# Single edits to a nanobody against an HTH arsR-type protein

The target is an HTH arsR-type domain-containing protein from Filimonas.

Target sequence: MAKKAVTPKSSNNSADSLAFNKSALKQNVLILRAIDHPLRQKLLKLIDKKKNITVKEIKAKNVIDGVIVSQHLAILRKAGLVTSEKFGRIVSYTINYATFDKAMAKFNEVSK

Starting nanobody, numbered sequentially along the chain: EVQLVESGGGLVQAGGSLRLSCVASGIILDYRILAWYRQPPGNERDWVATIAYTETDSADSVKGRFTVSRDNAKNTLYLQMNSLEPEDTATYYCWDGPSKIWGQGTLVTVSS

Predicted structure:
């Protein structure tokens, strides 16, 4: 039947209009979860204030167990919110503002 | 406005010593991540040494021969270079981590 080809074509885009981008959705959830913790917010503010700060200085300024600080920095790094750089044995952190601004832009849109 | 100005480069015989200076204006160098890089003729810029708060480290190729230091009263970063080799011939740059500003460089030529 030569006329059956019309039916499958008409339904493709309506299914795609409801399909979520699962990869982007997962990434956005990871970013928001990484931000939604009091210690990680404190770390982000400190790194932002200093613009480029070493792990040793982060640990000294927070008076918090260094293992715990390292675990939270790893969470922030995996979410793309901070970037690390090494100078031999010295490790420093900076904010990835693009990731942070994207997450905050979505939050501001929702809260209108 | 942040500016970094290097000086102290020149021609030196192999085995000799030089001290490079990097004078900063528009920032106070206390407790900042500061580094020296070098660019040999026809090559890419390579990391040399970093000072951050109470830590220093340097590239393996210069370890034991080069020492990075800071004089807060003079707002100046130094690189003391001892036992110079012809392979140390390069333009040396200072770099400020928080602002990501480079100096304009000072040429060091080591003759055999």
């Amino acid at each position: 039947m030569a006329k059956k080809a019309v039916t499958p074509k008409s339904s493709n885009n309506s299914a795609d209009s409801l399909a979520f981008n699962k990869s982007a959705l997962k990434q956005n959830v990871l970013i928001l979860r990484a931000i939604d913790h009091p210690l990680r917010q404190k770390l982000l503010k400190l790194i932002d204030k200093k613009k480029n700060i070493t792990v040793k200085e982060i640990k000294a300024k927070n008076v918090i167990d260094g293992v715990i600080v390292s675990q939270h920095l790893a969470i922030l790094r995996k979410a793309g919110l901070v970037t690390s750089e090494k100078f031999g044995r010295i490790v420093s952190y900076t904010i990835n503002y693009a990731t942070f601004d994207k997450a905050m832009a979505k939050f501001n849109e929702v809260s209108k | 406005e942040v500016q970094l100005v290097e000086s102290g480069g020149g021609l030196v015989q192999a085995g000799g010593s030089l001290r490079l200076s990097c004078v900063a204006s528009g920032i106070i160098l206390d407790y900042r991540i500061l580094a020296w890089y070098r660019q040999p003729p026809g090559n890419e810029r390579d990391w040399v040494a970093t000072i951050a708060y109470t830590e220093t480290d340097s590239a393996d190729s210069v370890k034991g021969r080069f020492t990075v230091s800071r004089d807060n009263a003079k707002n100046t970063l130094y690189l003391q270079m001892n036992s110079l080799e012809p392979e140390d011939t390069a333009t040396y740059y200072c770099w400020d981590g928080p602002s990501k500003i480079w100096g304009q460089g000072t040429l060091v030529t080591v003759s055999s």

All structures and binding outcomes here are computed predictions, untested by experiment.

## CDR2 and position 97 of CDR3

The first variant changes T to Y at position 56 of the binder, a CDR2 site that only grazes target I90. Predicted binding is stronger than for the starting design, and this variant becomes the parent, the design on which further edits are made. The tyrosine has equally little contact with I90, so its own contacts do not explain the gain.

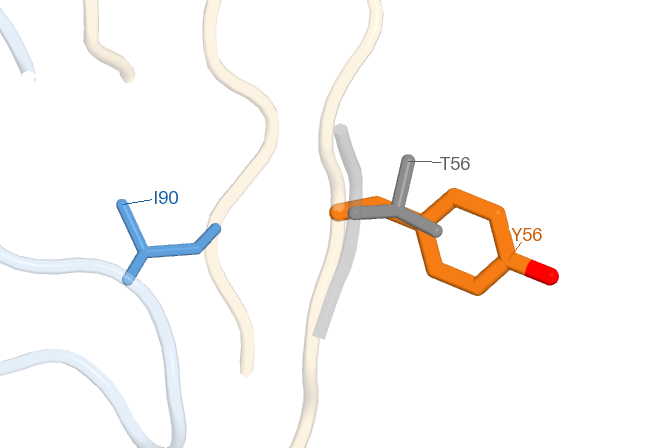
T to Y at position 56 beside target I90, with the old side chain gray, the new one orange and target residues blue. Dashes in these pictures mark polar contacts in a single prediction; only those that persist from model to model count as bonds in the text.

Binder A52 lies at the edge of contact with target T54. Changing A to I at position 52 brings a large predicted loss, and the parent is kept. No reliable bound arrangement emerges, possibly because a branched side chain needs more room than this site offers.

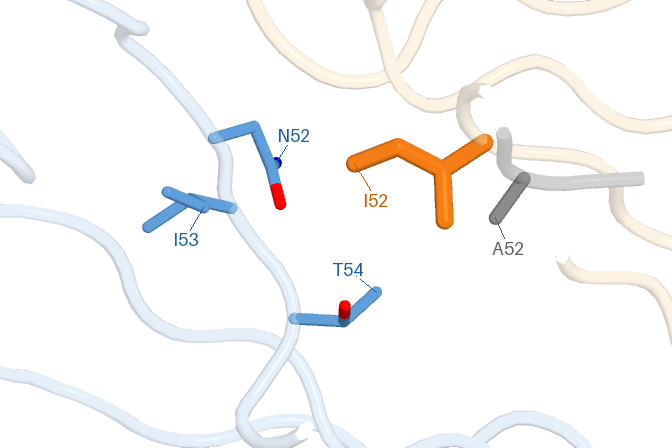
A to I at position 52, with target N52, I53 and T54.

In CDR3, the edit G to H at position 97 replaces a residue whose backbone hydrogen-bonds to target N52. The variant ranks worse and is set aside. Histidine hydrogen-bonds to target E85 and rests against target F87, while the backbone of binder I33 picks up a bond to N52. These additions apparently fail to make up for the glycine and its backbone bond.

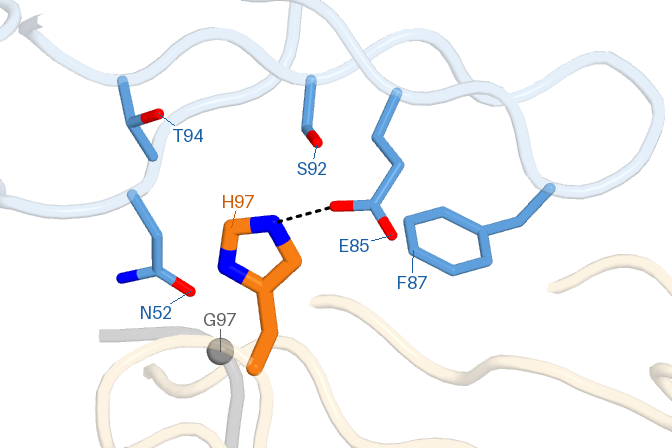
G to H at position 97, with target N52, E85 and F87.

In the parent, binder E55 hydrogen-bonds to target T54 and lies against target T54, K56 and I90. With E to K at position 55, the design underperforms badly in silico, so glutamate stays. The complex has no dependable pose; a likely cause is the reversal of charge beside target K56, together with disruption of the hydrogen bond.

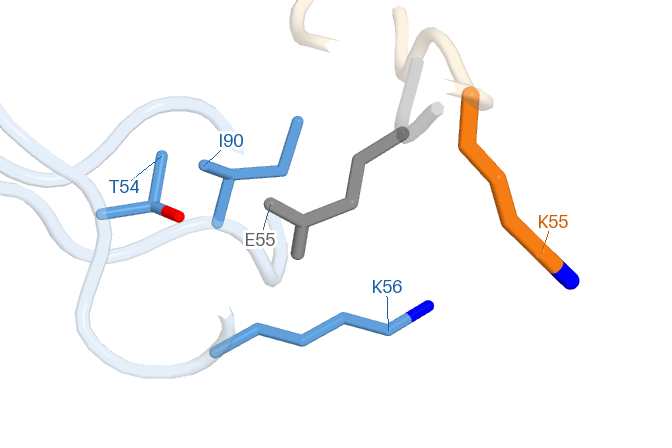
E to K at position 55, laid onto the parent's pose, with target T54, K56 and I90.

The next edit, G to K at position 97, returns to the glycine that bonds to target N52. Predicted binding is much weaker, and the edit is dropped. The nanobody cannot be placed with confidence, which suggests, as with histidine, that a large side chain disturbs the close approach of this backbone.

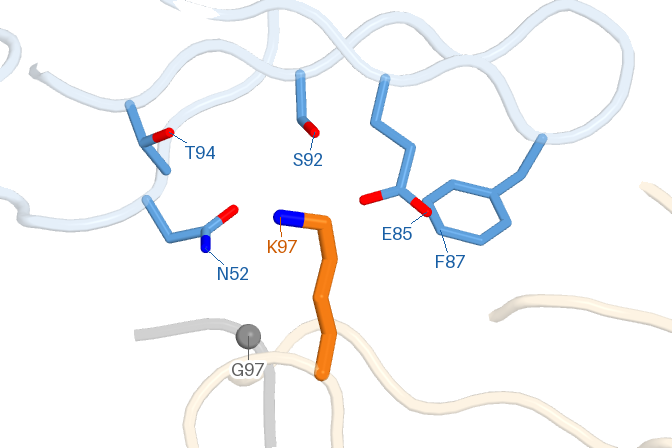
G to K at position 97, with target N52, E85 and F87.

## The CDR3 flanks and the tip of CDR2

Binder P98 sits against K51 and N52 in a target loop. The edit P to T at position 98 is predicted to be beneficial and enters the parent. Threonine keeps only the K51 contact, while binder I33 now reaches target F87. Removing the proline's backbone constraint may let the nanobody settle more favorably.

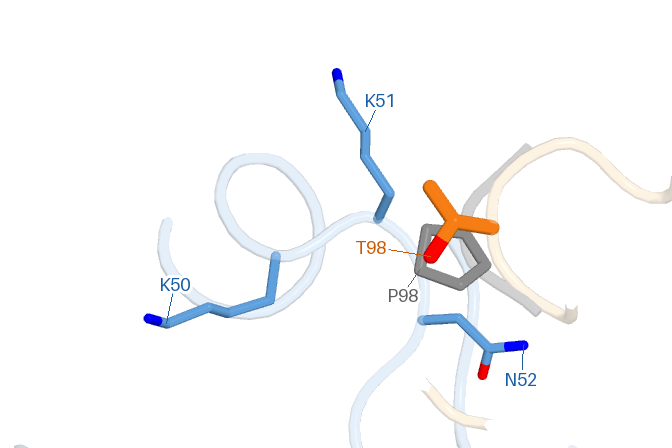
P to T at position 98, with target K50, K51 and N52.

In CDR2, T to I at position 54 alters a binder residue that merely brushes target E57. This variant outperforms the parent in silico and replaces it. Isoleucine lies against target K56, and binder T50 regains a contact with target I90 seen in the starting design. The hydrocarbon stretch of the lysine plausibly offers a good surface for a nonpolar neighbor.

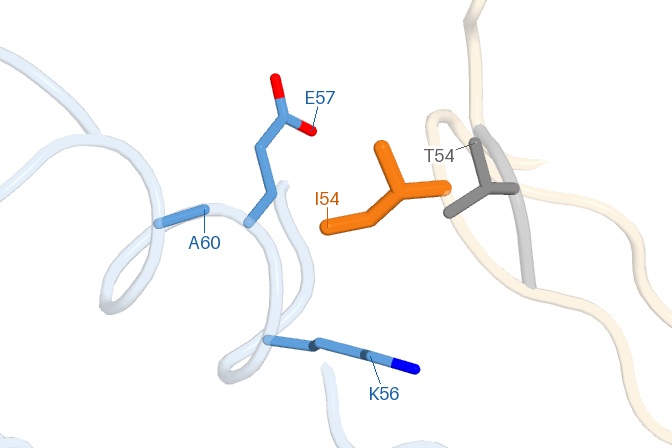
T to I at position 54, with target K56, E57 and A60.

Binder W95, in CDR3, leans on target E85 and F87. Changing W to R at position 95 gives a predicted loss, so tryptophan is retained. Arginine forms a salt bridge with E85 but leaves F87, which binder A35 now touches. An ion pair seems to be worth less here than broad aromatic packing.

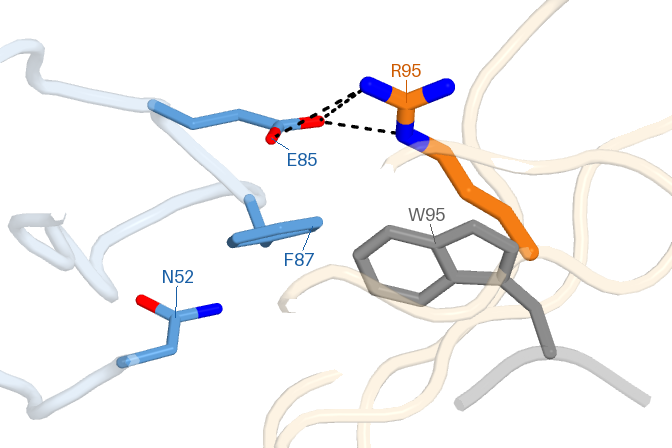
W to R at position 95, with target N52, E85 and F87.

The edit Y to R at position 53 replaces a CDR2 ring that rests on target E57. It is predicted to be about neutral, and the parent stands. Arginine keeps the packing and adds a salt bridge to E57, but it also comes near the positive charge of target K50. Attraction and repulsion may roughly cancel.

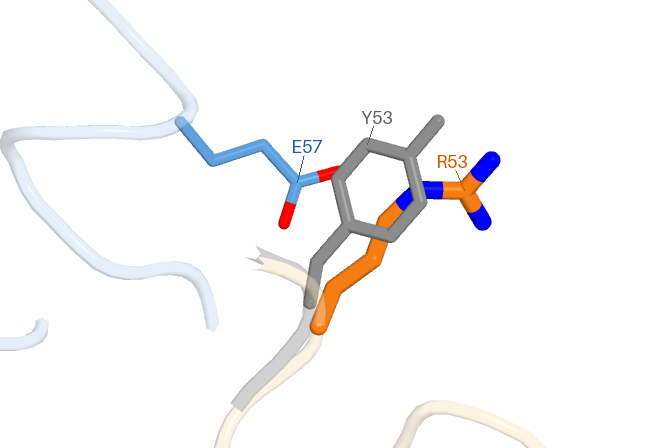
Y to R at position 53, with target E57.

Binder T98 contacts target K51, and the next variant changes T to L at position 98. It ranks worse and is not carried forward. Leucine touches the same lysine, so the contacts leave the loss unexplained, although a small polar residue may simply suit this loop better.

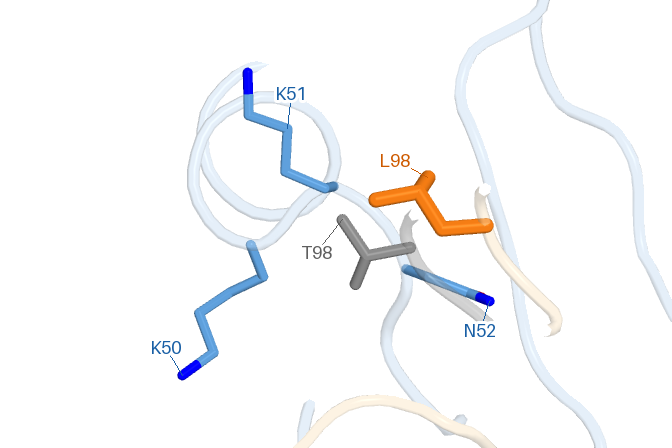
T to L at position 98, with target K50, K51 and N52.

## Contacts around target T54, K56 and F87

In CDR1, binder I33 spans target N52, I53, T54 and F87. The edit I to T at position 33 is predicted to be strongly deleterious and is discarded. Threonine hydrogen-bonds to N52 and still meets F87, but it gives up I53 and T54, and binder T50 loses target I90. The polar bond probably cannot replace the nonpolar bulk that bridges these target segments.

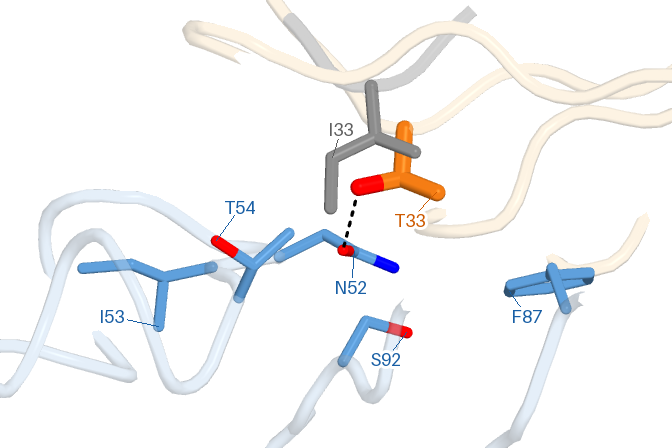
I to T at position 33, with target N52, I53, T54 and F87.

The edit E to Y at position 55 exchanges the glutamate that bonds to target T54 and also contacts target K56 and I90. A large predicted loss follows, leaving the parent unchanged. Tyrosine retains only K56, and binder T50, Y53 and I54 lose their respective contacts with target I90, E57 and K56. The ring appears to unsettle much of CDR2, besides costing the hydrogen bond.

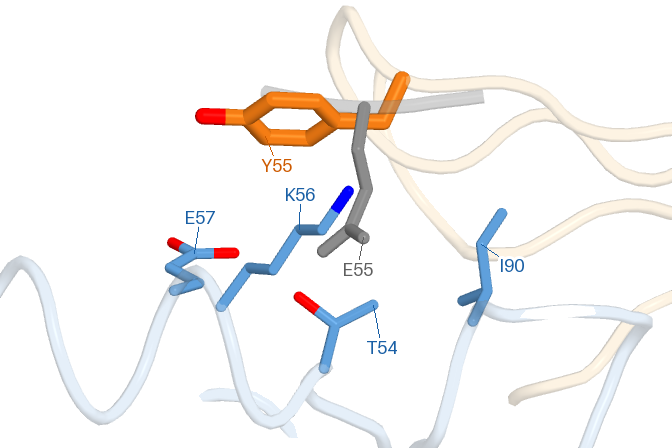
E to Y at position 55, with target T54, K56, E57 and I90.

Binder T50, in CDR2, nestles against target F87 and I90. With T to Q at position 50, the variant ranks far worse, and threonine remains. No trustworthy binding geometry is found, perhaps because a longer polar side chain fits poorly against these hydrophobic residues.

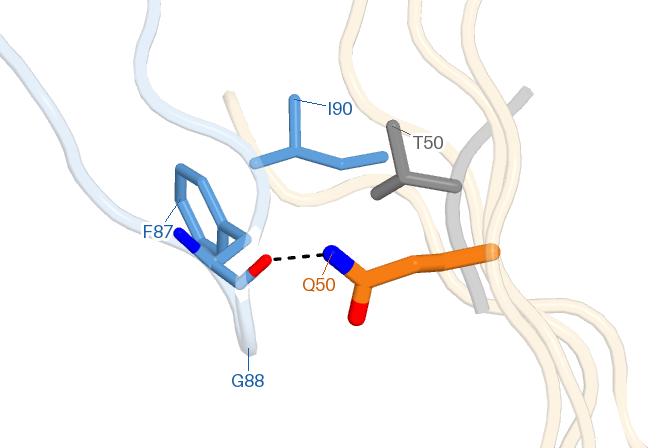
T to Q at position 50, with target F87, G88 and I90.

Changing E to L at position 55 puts a nonpolar residue where glutamate meets target T54, K56 and I90. Predicted binding is far weaker, and the edit is not kept. Leucine preserves the K56 and I90 contacts but neither touches nor bonds to T54. Taken with the lysine and tyrosine variants, this points to a need for the carboxylate, as a hydrogen-bond acceptor and perhaps as a negative charge near K56.

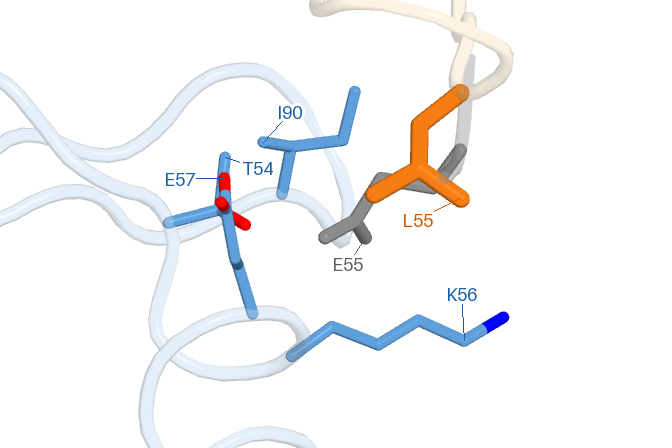
E to L at position 55, with target T54, K56, E57 and I90.

Binder I54 lies along target K56, and the edit I to E at position 54 makes it acidic. The variant underperforms in silico, so isoleucine stays. Despite the nearby lysine, glutamate finds no stable partner, and binder T50 loses target I90. This supports the inference that the site rewards nonpolar packing.

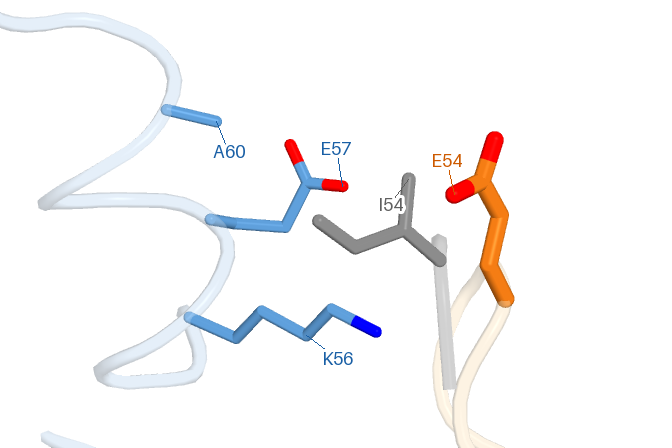
I to E at position 54, with target K56, E57 and A60.

The edit G to L at position 97 adds a hydrophobic side chain where the binder backbone bonds to target N52. The result ranks far worse, and the parent keeps glycine. Leucine contacts target N52 and F87, and binder T98 gains a hydrogen bond to N52, but the backbone bond disappears and binder I33 loses F87. Once more, added bulk seems to displace a more favorable arrangement.

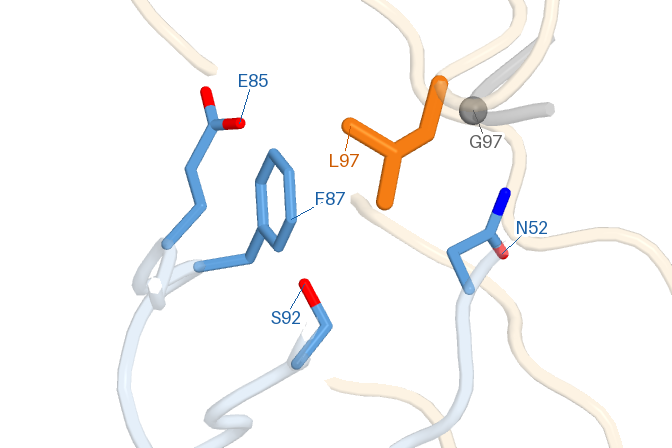
G to L at position 97, with target N52, E85 and F87.

## The assembled interface

The best design carries T to Y at position 56, P to T at position 98 and T to I at position 54. It ranks far better than the starting nanobody, and its interface is predicted with moderate confidence.

Final sequence: EVQLVESGGGLVQAGGSLRLSCVASGIILDYRILAWYRQPPGNERDWVATIAYIEYDSADSVKGRFTVSRDNAKNTLYLQMNSLEPEDTATYYCWDGTSKIWGQGTLVTVSS

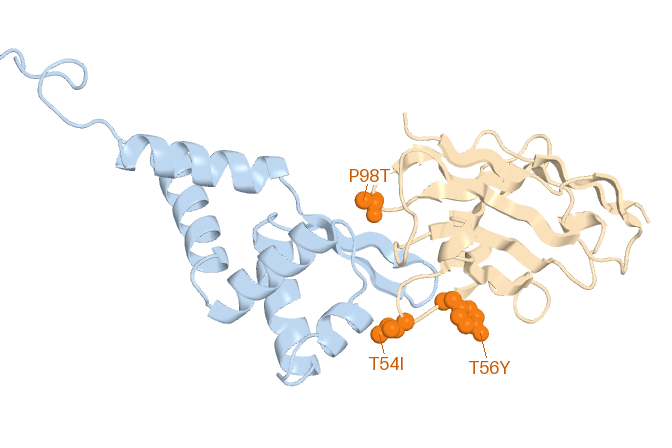
The final complex, with the target pale blue, the binder pale orange and side chains that differ from the start as orange spheres.

Against this target, the predictions favor close packing around target F87 and I90. The binder supplies it through a branched hydrophobe at I33, a compact residue at T50 and an aromatic ring at W95. Polar anchors complete the core: the carboxylate of binder E55 bonds to target T54, and the backbone of binder G97 to target N52. Other modelled contacts, untested by edits, join framework W47 to target F87 and G88, binder D57 to the backbone of target R89, and binder K100 to target E85.

Around this core, the predictions prefer a nonpolar residue at binder position 54, threonine over proline or leucine at 98, and tyrosine at 56, while 53 accepts tyrosine or arginine. They argue against bulkier side chains at 50, 52 and 97, against replacing the glutamate at 55, and against trading the packing at 33 or 95 for a new hydrogen bond or salt bridge.